Engineer: A cysteine, next to a histidine on a helix, marks this site on the Ragulator complex protein LAMTOR2 homolog from Trichinellida.

The target is: MIRPTVLNSILCQANAEGVTGTLLMNREGMVLCHAGCDESRAEAIAAIASNIWCSYEKSGQETFRDDKLKWFFLEGSEGRIAICKVATLLLCMVANDTVEIGMLRSKLHAVKHCLEPSLTHILPR

The starting nanobody is: EVQLVESGGGLVQPGGSLRLSCAASRFELYTYNGYWVRQAPGKGLEWVSEINPLSGSTKYPDSVKGRFTISRDNAKNTLYLQMNSLRPEDTAVYYCAAASYGNINARETGNFDYRGQGTLVTVSS

Computed backbone of the complex, before any changes:
């Protein structure tokens, strides 16, 4: 059983070099663990991210030959958000505009790689 | 097959500088803790630098602190070691190595997930 403090430590370490928030959530948008955001902001981001991800999975798979969404990126006036799937969950990183899209993708992938063995081991069903 | 290939070793005079490179193939090196380790003749492995994949922070033992600098280029999937003010005791085979985040004692145990074949650095008049 993975400890919640280990998950939180990983998310906290990811909040560096322009990343200001890191969240782990389920497909329904329920925040399971987060660092760097207050609770209400984390919930708002999770709702947006889960809706976009799940909409693409339903509609995009029907439309494209290569139907697997690997990640997506949103750029707003106040910052940037990157999302990917980790095991059965969603990982979201929030960054300020000093972080280039390629760098944010690299950071997202590093966190995913770090989390995935632990989450695959302990997430039944 | 996964490979780490070091280059840049050679003969250098005391006080000189060298830059080592480590190119990774078939895995994304930047998602791991990155290491340079060395093995002097007749000695065990000695850790000489570490870069954290999540935060990008670096660590060095006192023996090389201030003289050695680890860095990475994620786009090129490459790890570097800049070695300045080289001394005869720095003579060793230098290895690039990687460990997953959950391998928390890799530095102390020498049990890395991946390690290259090494490049020889000789510091001698």
């Amino acid at each position: 059983m993975i400890r919640p403090t280990v998950l939180n430590s990983i998310l906290c370490q990811a909040n560096a070099e322009g990343v200001t928030g890191t969240l782990l959530m389920n497909r329904e948008g329920m925040v399971l663990c987060h660092a760097g955001c207050d609770e209400s902001r984390a919930e708002a981001i999770a709702a947006i991210a889960s809706n976009i991800w799940c909409s693409y999975e339903k509609s995009g798979q029907e439309t494209f030959r290569d139907d697997k969404l690997k990640w997506f990126f949103l750029e707003g006036s106040e910052g940037r958000i990157a999302i990917c799937k980790v095991a059965t969950l969603l990982l979201c990183m929030v960054a300020n505009d000093t972080v280039e899209i390629g760098m944010l993708r690299s950071k997202l992938h590093a966190v995913k790689h770090c989390l995935e063995p632990s989450l695959t081991h302990i997430l039944p069903r | 097959e996964v490979q780490l290939v070091e280059s840049g070793g050679g003969l250098v005079q005391p006080g000189g500088s060298l830059r080592l490179s480590c190119a990774a193939s078939r895995f994304e090196l930047y998602t791991y803790n990155g290491y340079w380790v060395r093995q002097a003749p007749g000695k065990g492995l000695e850790w000489v630098s570490e870069i954290n994949p999540l935060s990008g922070s670096t660590k060095y033992p006192d023996s090389v602190k201030g003289r050695f600098t680890i860095s990475r280029d994620n786009a090129k999937n490459t790890l570097y070691l800049q070695m300045n003010s080289l001394r005869p005791e720095d003579t060793a085979v230098y290895y690039c190595a990687a460990a997953s985040y959950g391998n928390i004692n890799a530095r102390e145990t020498g049990n890395f997930d991946y390690r290259g074949q090494g490049t020889l650095v000789t510091v001698s008049s």

Analyst: The structures here are modeled, so every effect on binding is a prediction, not a measurement. Numbering runs sequentially along each chain, without an antibody scheme. Each step mutates the template, the best nanobody so far.

Engineer: In CDR1, binder Y30 rests on target S106 and hydrogen-bonds to H109. What does Y30→N do?

Analyst: Predicted binding is much weaker, with no reliable pose. Asparagine is probably too short to replace the ring and its hydroxyl.

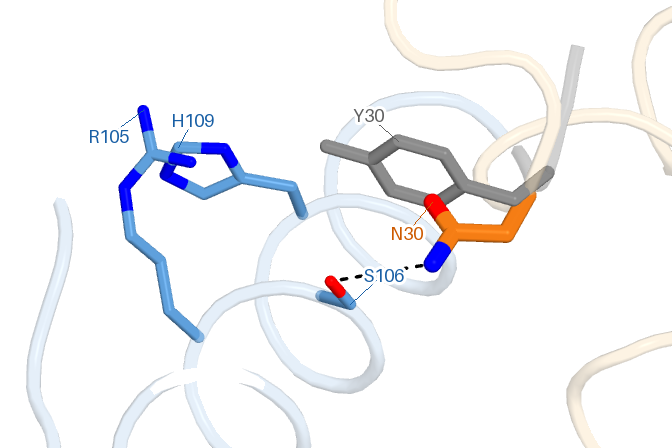
Y30→N near target R105, S106 and H109, with the old side chain gray, the new one orange and target residues blue. Dashes in these pictures mark polar contacts in a single prediction; the text goes by what most predictions agree on, which may be fewer bonds.

Engineer: Binder N52 and Y101 both hydrogen-bond to target Q13, and Y101 also lies against I10, Q13 and C114. What about N52→S + Y101→F?

Analyst: It is predicted to bind far more weakly, and its placement is uncertain. Both bonds to Q13 may be lost, though neither mutation can be blamed alone.

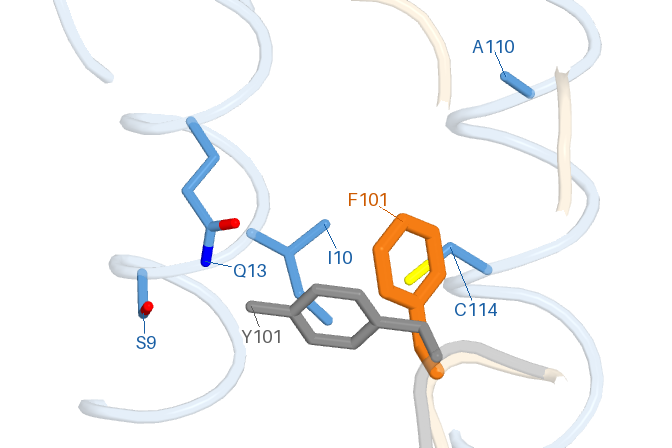
Y101→F on the template's pose, with target S9, I10, Q13, A110 and C114.

Engineer: In CDR2, P53 only grazes target A110. And P53→N?

Analyst: Predicted binding is far weaker, without a dependable pose. A polar amide may be costly to bury there.

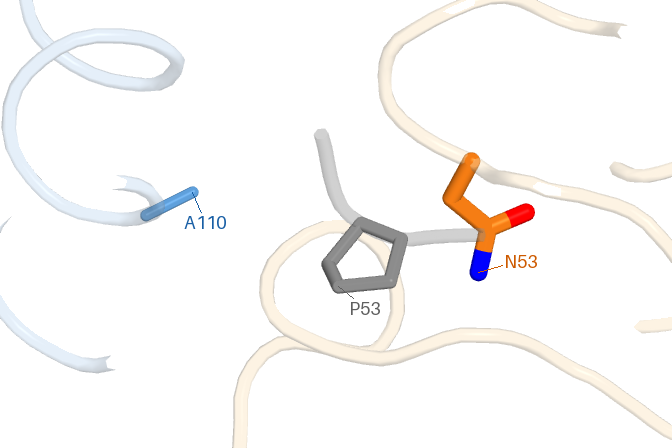
P53→N beside target A110.

Engineer: S55→M replaces a serine that brushes target Q13, A16 and E17. What happens?

Analyst: It is predicted to bind much more weakly. No clear pose emerges, and serine's faint contacts don't explain the loss.

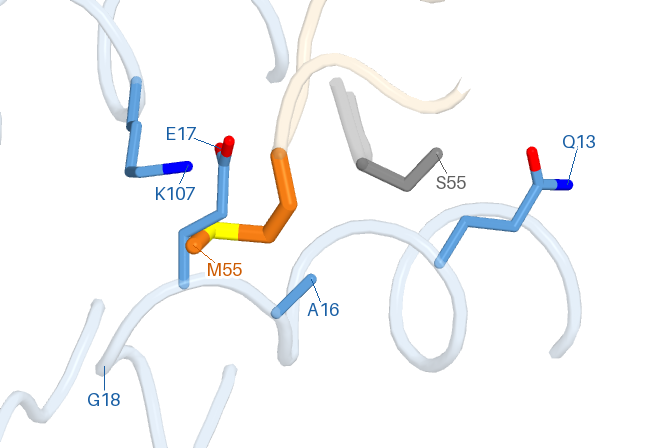
S55→M on the template's pose, near target Q13, A16 and E17.

Engineer: Binder L54 nestles among target I10, Q13, A110, V111 and C114, while Y30 meets target S106 and H109. How does Y30→W + L54→W fare?

Analyst: Predicted binding is much weaker, with no settled pose. Tryptophan may overfill the leucine's space, though either mutation could be responsible.

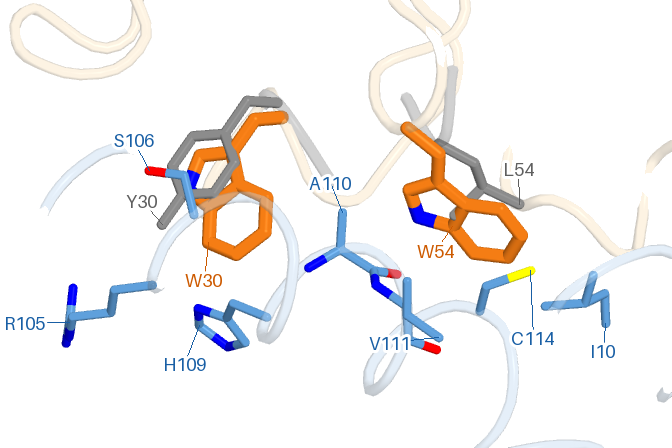
Y30→W + L54→W on the template's pose, near target I10, S106, H109, V111 and C114.

Engineer: L54→V + Y101→G changes two residues that share target I10, Q13 and C114. The result?

Analyst: It is predicted to bind far more weakly and cannot be placed reliably. Shrinking both plausibly leaves that largely nonpolar patch uncovered.

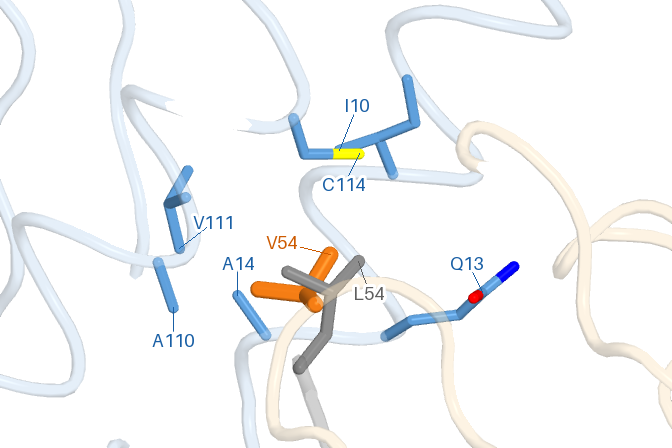
L54→V among target I10, Q13, A110, V111 and C114.

Engineer: Binder Y32 leans on and hydrogen-bonds to target H113, and G56 skims target E17. What about Y32→R + G56→N?

Analyst: Predicted binding is far weaker, and the pose is unresolved. Arginine may be a poor substitute for a ring against histidine, but its effect isn't isolated.

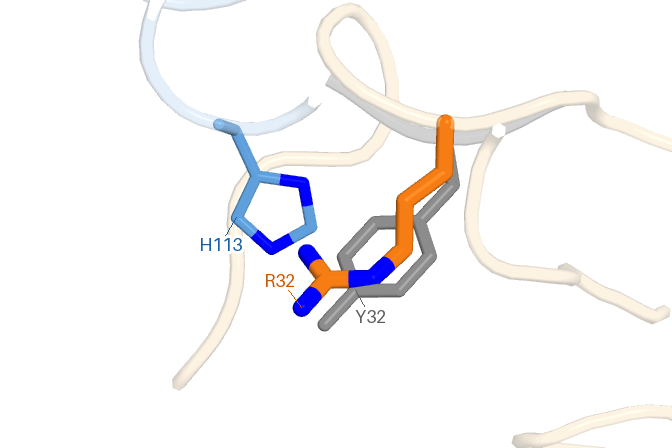
Y32→R on the template's pose, beside target H113.

Engineer: Binder T31 sits against target H109, A110 and H113, with two hydrogen bonds to H113. I104 in CDR3 has no steady contact. And T31→V + I104→E?

Analyst: It is predicted to bind more tightly and becomes the template. V31 keeps the packing without those bonds, E104 makes no steady contact, and binder R72 gains a salt bridge to target E17. Which mutation helps is unclear.

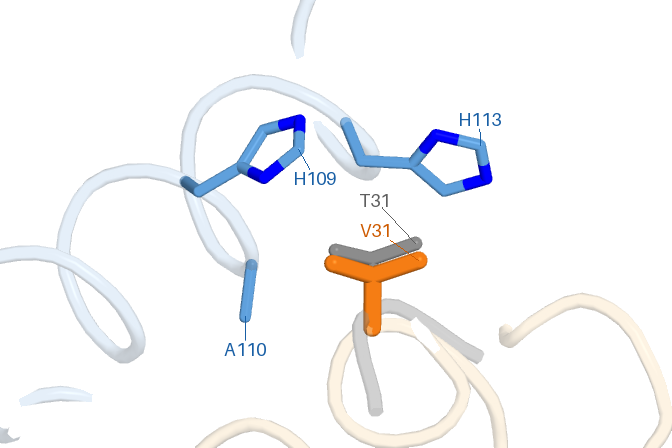
T31→V against target H109, A110 and H113.

Engineer: Here Y32 rests on target H113, and N52 hydrogen-bonds to target Q13. What does Y32→R + N52→T do?

Analyst: Predicted binding is much weaker, with no trustworthy pose. Both arginine variants suggest the ring matters, but each carries a second mutation.

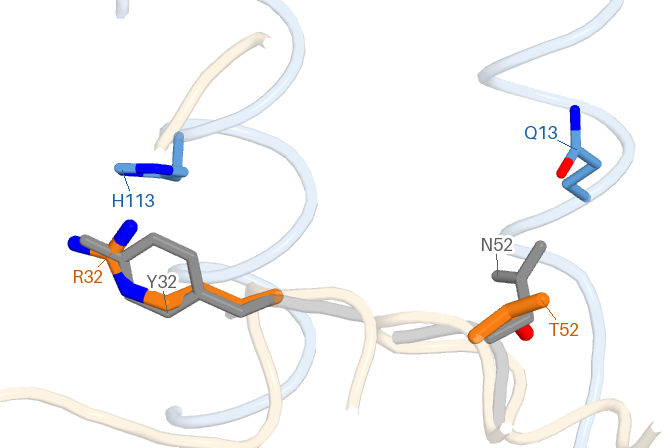
Y32→R + N52→T on the template's pose, with target Q13 and H113.

Engineer: What about P53→V, replacing the proline that grazes target A110?

Analyst: Predicted binding is stronger, and V53 joins the template. It packs against target C114, although binder L54 loses target A110 and the R72 salt bridge disappears. A small hydrophobic branch probably suits the cysteine better than proline or asparagine does.

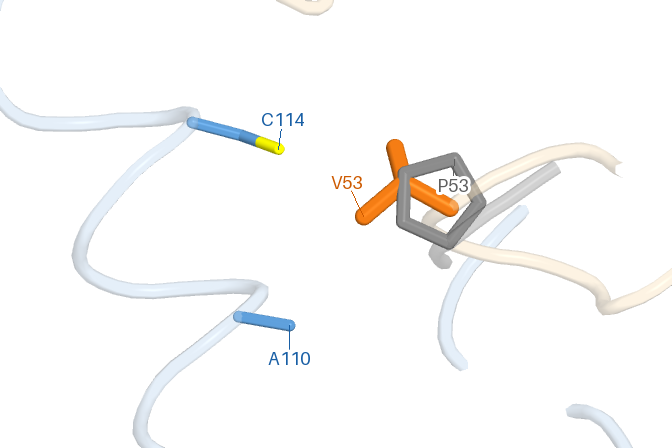
P53→V with target A110 and C114.

Engineer: Y30→N + Y101→T replaces one tyrosine on target S106 and H109 and another on I10, Q13 and C114. What follows?

Analyst: It is predicted to bind far more weakly, with no credible placement. The shorter side chains likely cannot reach, and Y30→N alone is already damaging in the starting design.

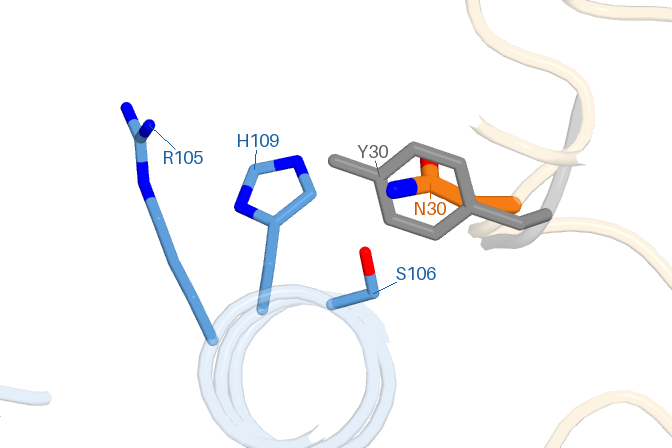
Y30→N near target R105, S106 and H109.

Engineer: Binder V31 contacts target H109, A110 and H113, and V53 contacts target C114. What about reverting both, V31→T + V53→P?

Analyst: Predicted binding is weaker, so the template stays. T31 regains a backbone hydrogen bond to H113, but P53 only brushes A110 and C114. Given the earlier P53→V result, lost packing on the cysteine is the likely cost.

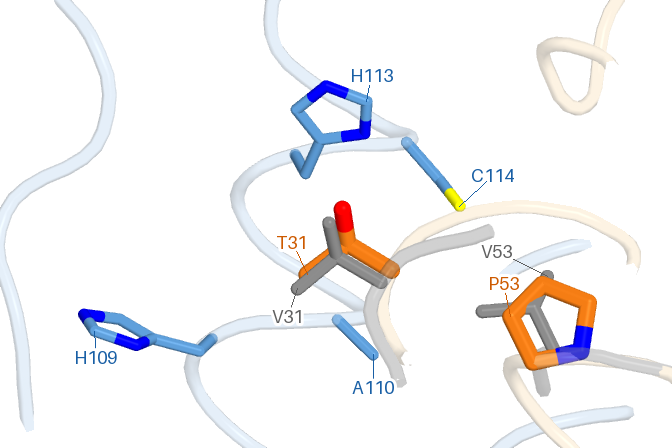
V31→T + V53→P with target H109, A110, H113 and C114.

Engineer: Binder N52 now just skims target Q13, as S55 does target Q13, A16 and E17. And N52→S + S55→Y?

Analyst: Predicted binding is much weaker, without a clear pose. Tyrosine may crowd this edge, or the asparagine may help shape CDR2.

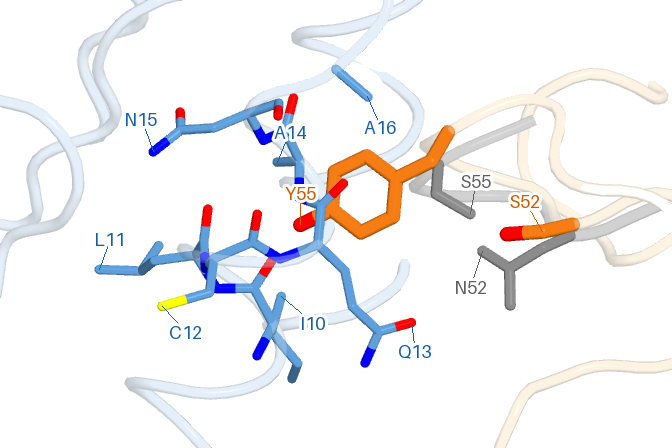
N52→S + S55→Y on the template's pose, along target I10 through A16.

Engineer: Y30→V + V31→L changes the pair covering target S106, H109, A110 and H113. How does it do?

Analyst: It is predicted to bind far more weakly, and its position is uncertain. Losing the tyrosine fits the other results at position 30, though leucine could also crowd the helix.

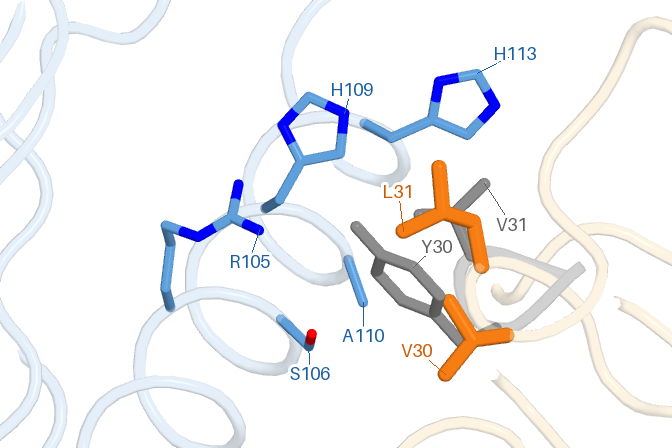
Y30→V + V31→L near target S106, H109, A110 and H113.

Engineer: Binder V31 lies on target H109, A110 and H113, while G102 in CDR3 has no steady contact. What about V31→T + G102→H?

Analyst: It is predicted to bind more tightly, and both mutations enter the template. T31 keeps the packing and adds a backbone hydrogen bond to H113. H102 hydrogen-bonds to the backbone of target C114 and rests on P117. That extra reach plausibly helps, though neither mutation is tested alone.

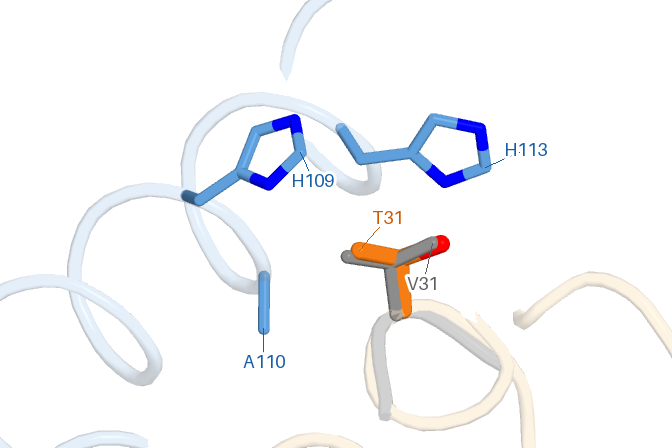
V31→T against target H109, A110 and H113.

Engineer: H102→Y + A106→P replaces that histidine on target C114 and P117, plus an alanine with no steady contact. What changes?

Analyst: Predicted binding is about the same, so the template stays. Y102 keeps the backbone bond, packs against C114 and P117, and hydrogen-bonds to target S118, while P106 makes no steady contact. Either ring seems to fit, but the added contacts bring no net gain in this pair.

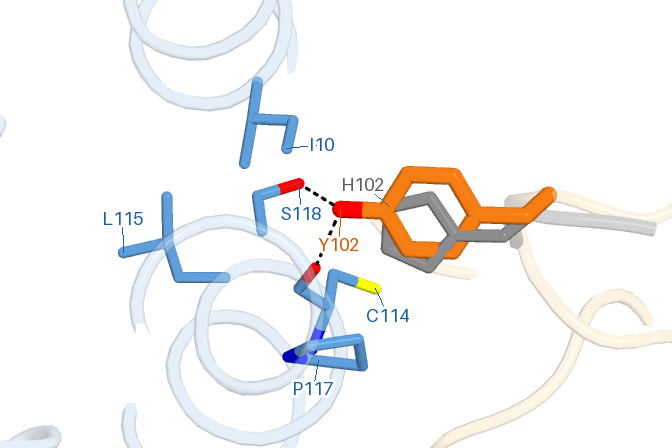
H102→Y with target I10, C114, P117 and S118.

Engineer: And S55→K, at the serine brushing target Q13, A16 and E17?

Analyst: Predicted binding is essentially unchanged, and the template keeps serine. K55 lies against Q13, with no salt bridge to E17. Its charged tip may tolerate solvent better than methionine does, since length alone can't explain their difference.

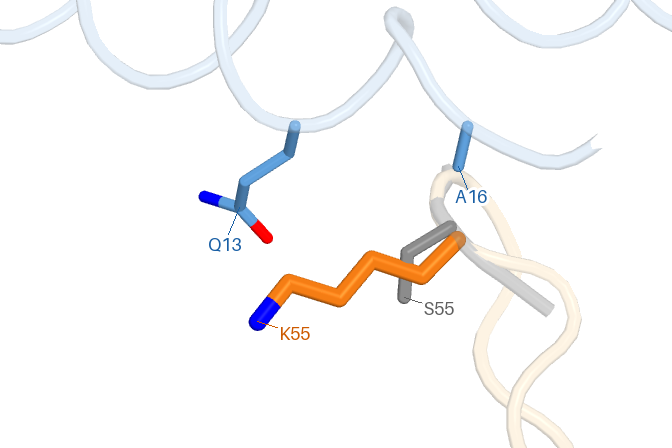
S55→K near target Q13 and A16.

Engineer: S55→T + G56→A changes that same serine and the glycine skimming target E17. The result?

Analyst: It is predicted to bind about as tightly, and neither mutation is kept. T55 packs against target Q13 and A56 against E17, contacts perhaps too peripheral to matter.

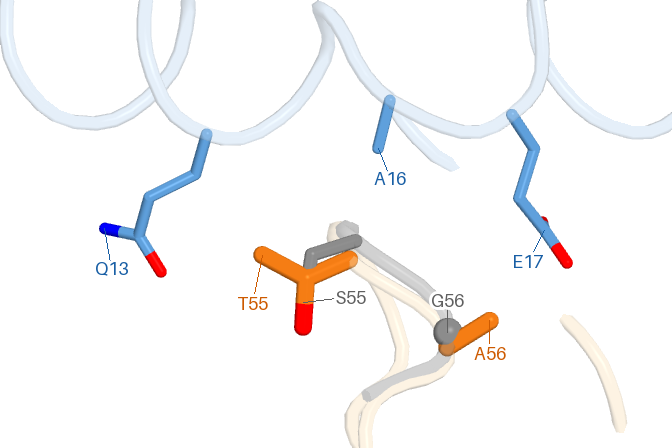
S55→T + G56→A with target Q13, A16 and E17.

Engineer: Which design is best overall?

Analyst: The one carrying P53→V + G102→H + I104→E, with threonine restored at 31. It is predicted to bind much more tightly than the start, with moderate confidence in the modeled interface.

Its sequence is: EVQLVESGGGLVQPGGSLRLSCAASRFELYTYNGYWVRQAPGKGLEWVSEINVLSGSTKYPDSVKGRFTISRDNAKNTLYLQMNSLRPEDTAVYYCAAASYHNENARETGNFDYRGQGTLVTVSS

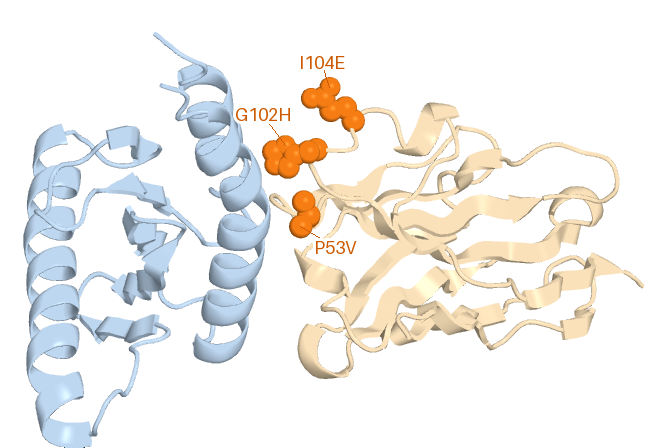
The final complex, with the target pale blue, the binder pale orange and the side chains from P53→V + G102→H + I104→E as orange spheres.

Engineer: So what does this target want from a binder?

Analyst: The predictions favor compact hydrophobic side chains around target C114. Binder V53 meets it, and L54 also covers target I10, Q13 and V111. They favor rings nearby, with Y101 lying on target I10 and C114 while hydrogen-bonding to Q13, and histidine or tyrosine at 102 reaching the C114 backbone and P117.

In CDR1, they favor Y30 on target S106 and H109, a small branched residue at 31, and Y32 on target H113. Binder E28 also touches H109 but is untested, and E104 has no established role.

They disfavor asparagine at binder positions 30 and 53 and methionine at 55, where lysine and threonine are tolerated. Replacing binder Y32, N52, L54 or Y101 also looks risky, although that evidence comes entirely from paired mutations.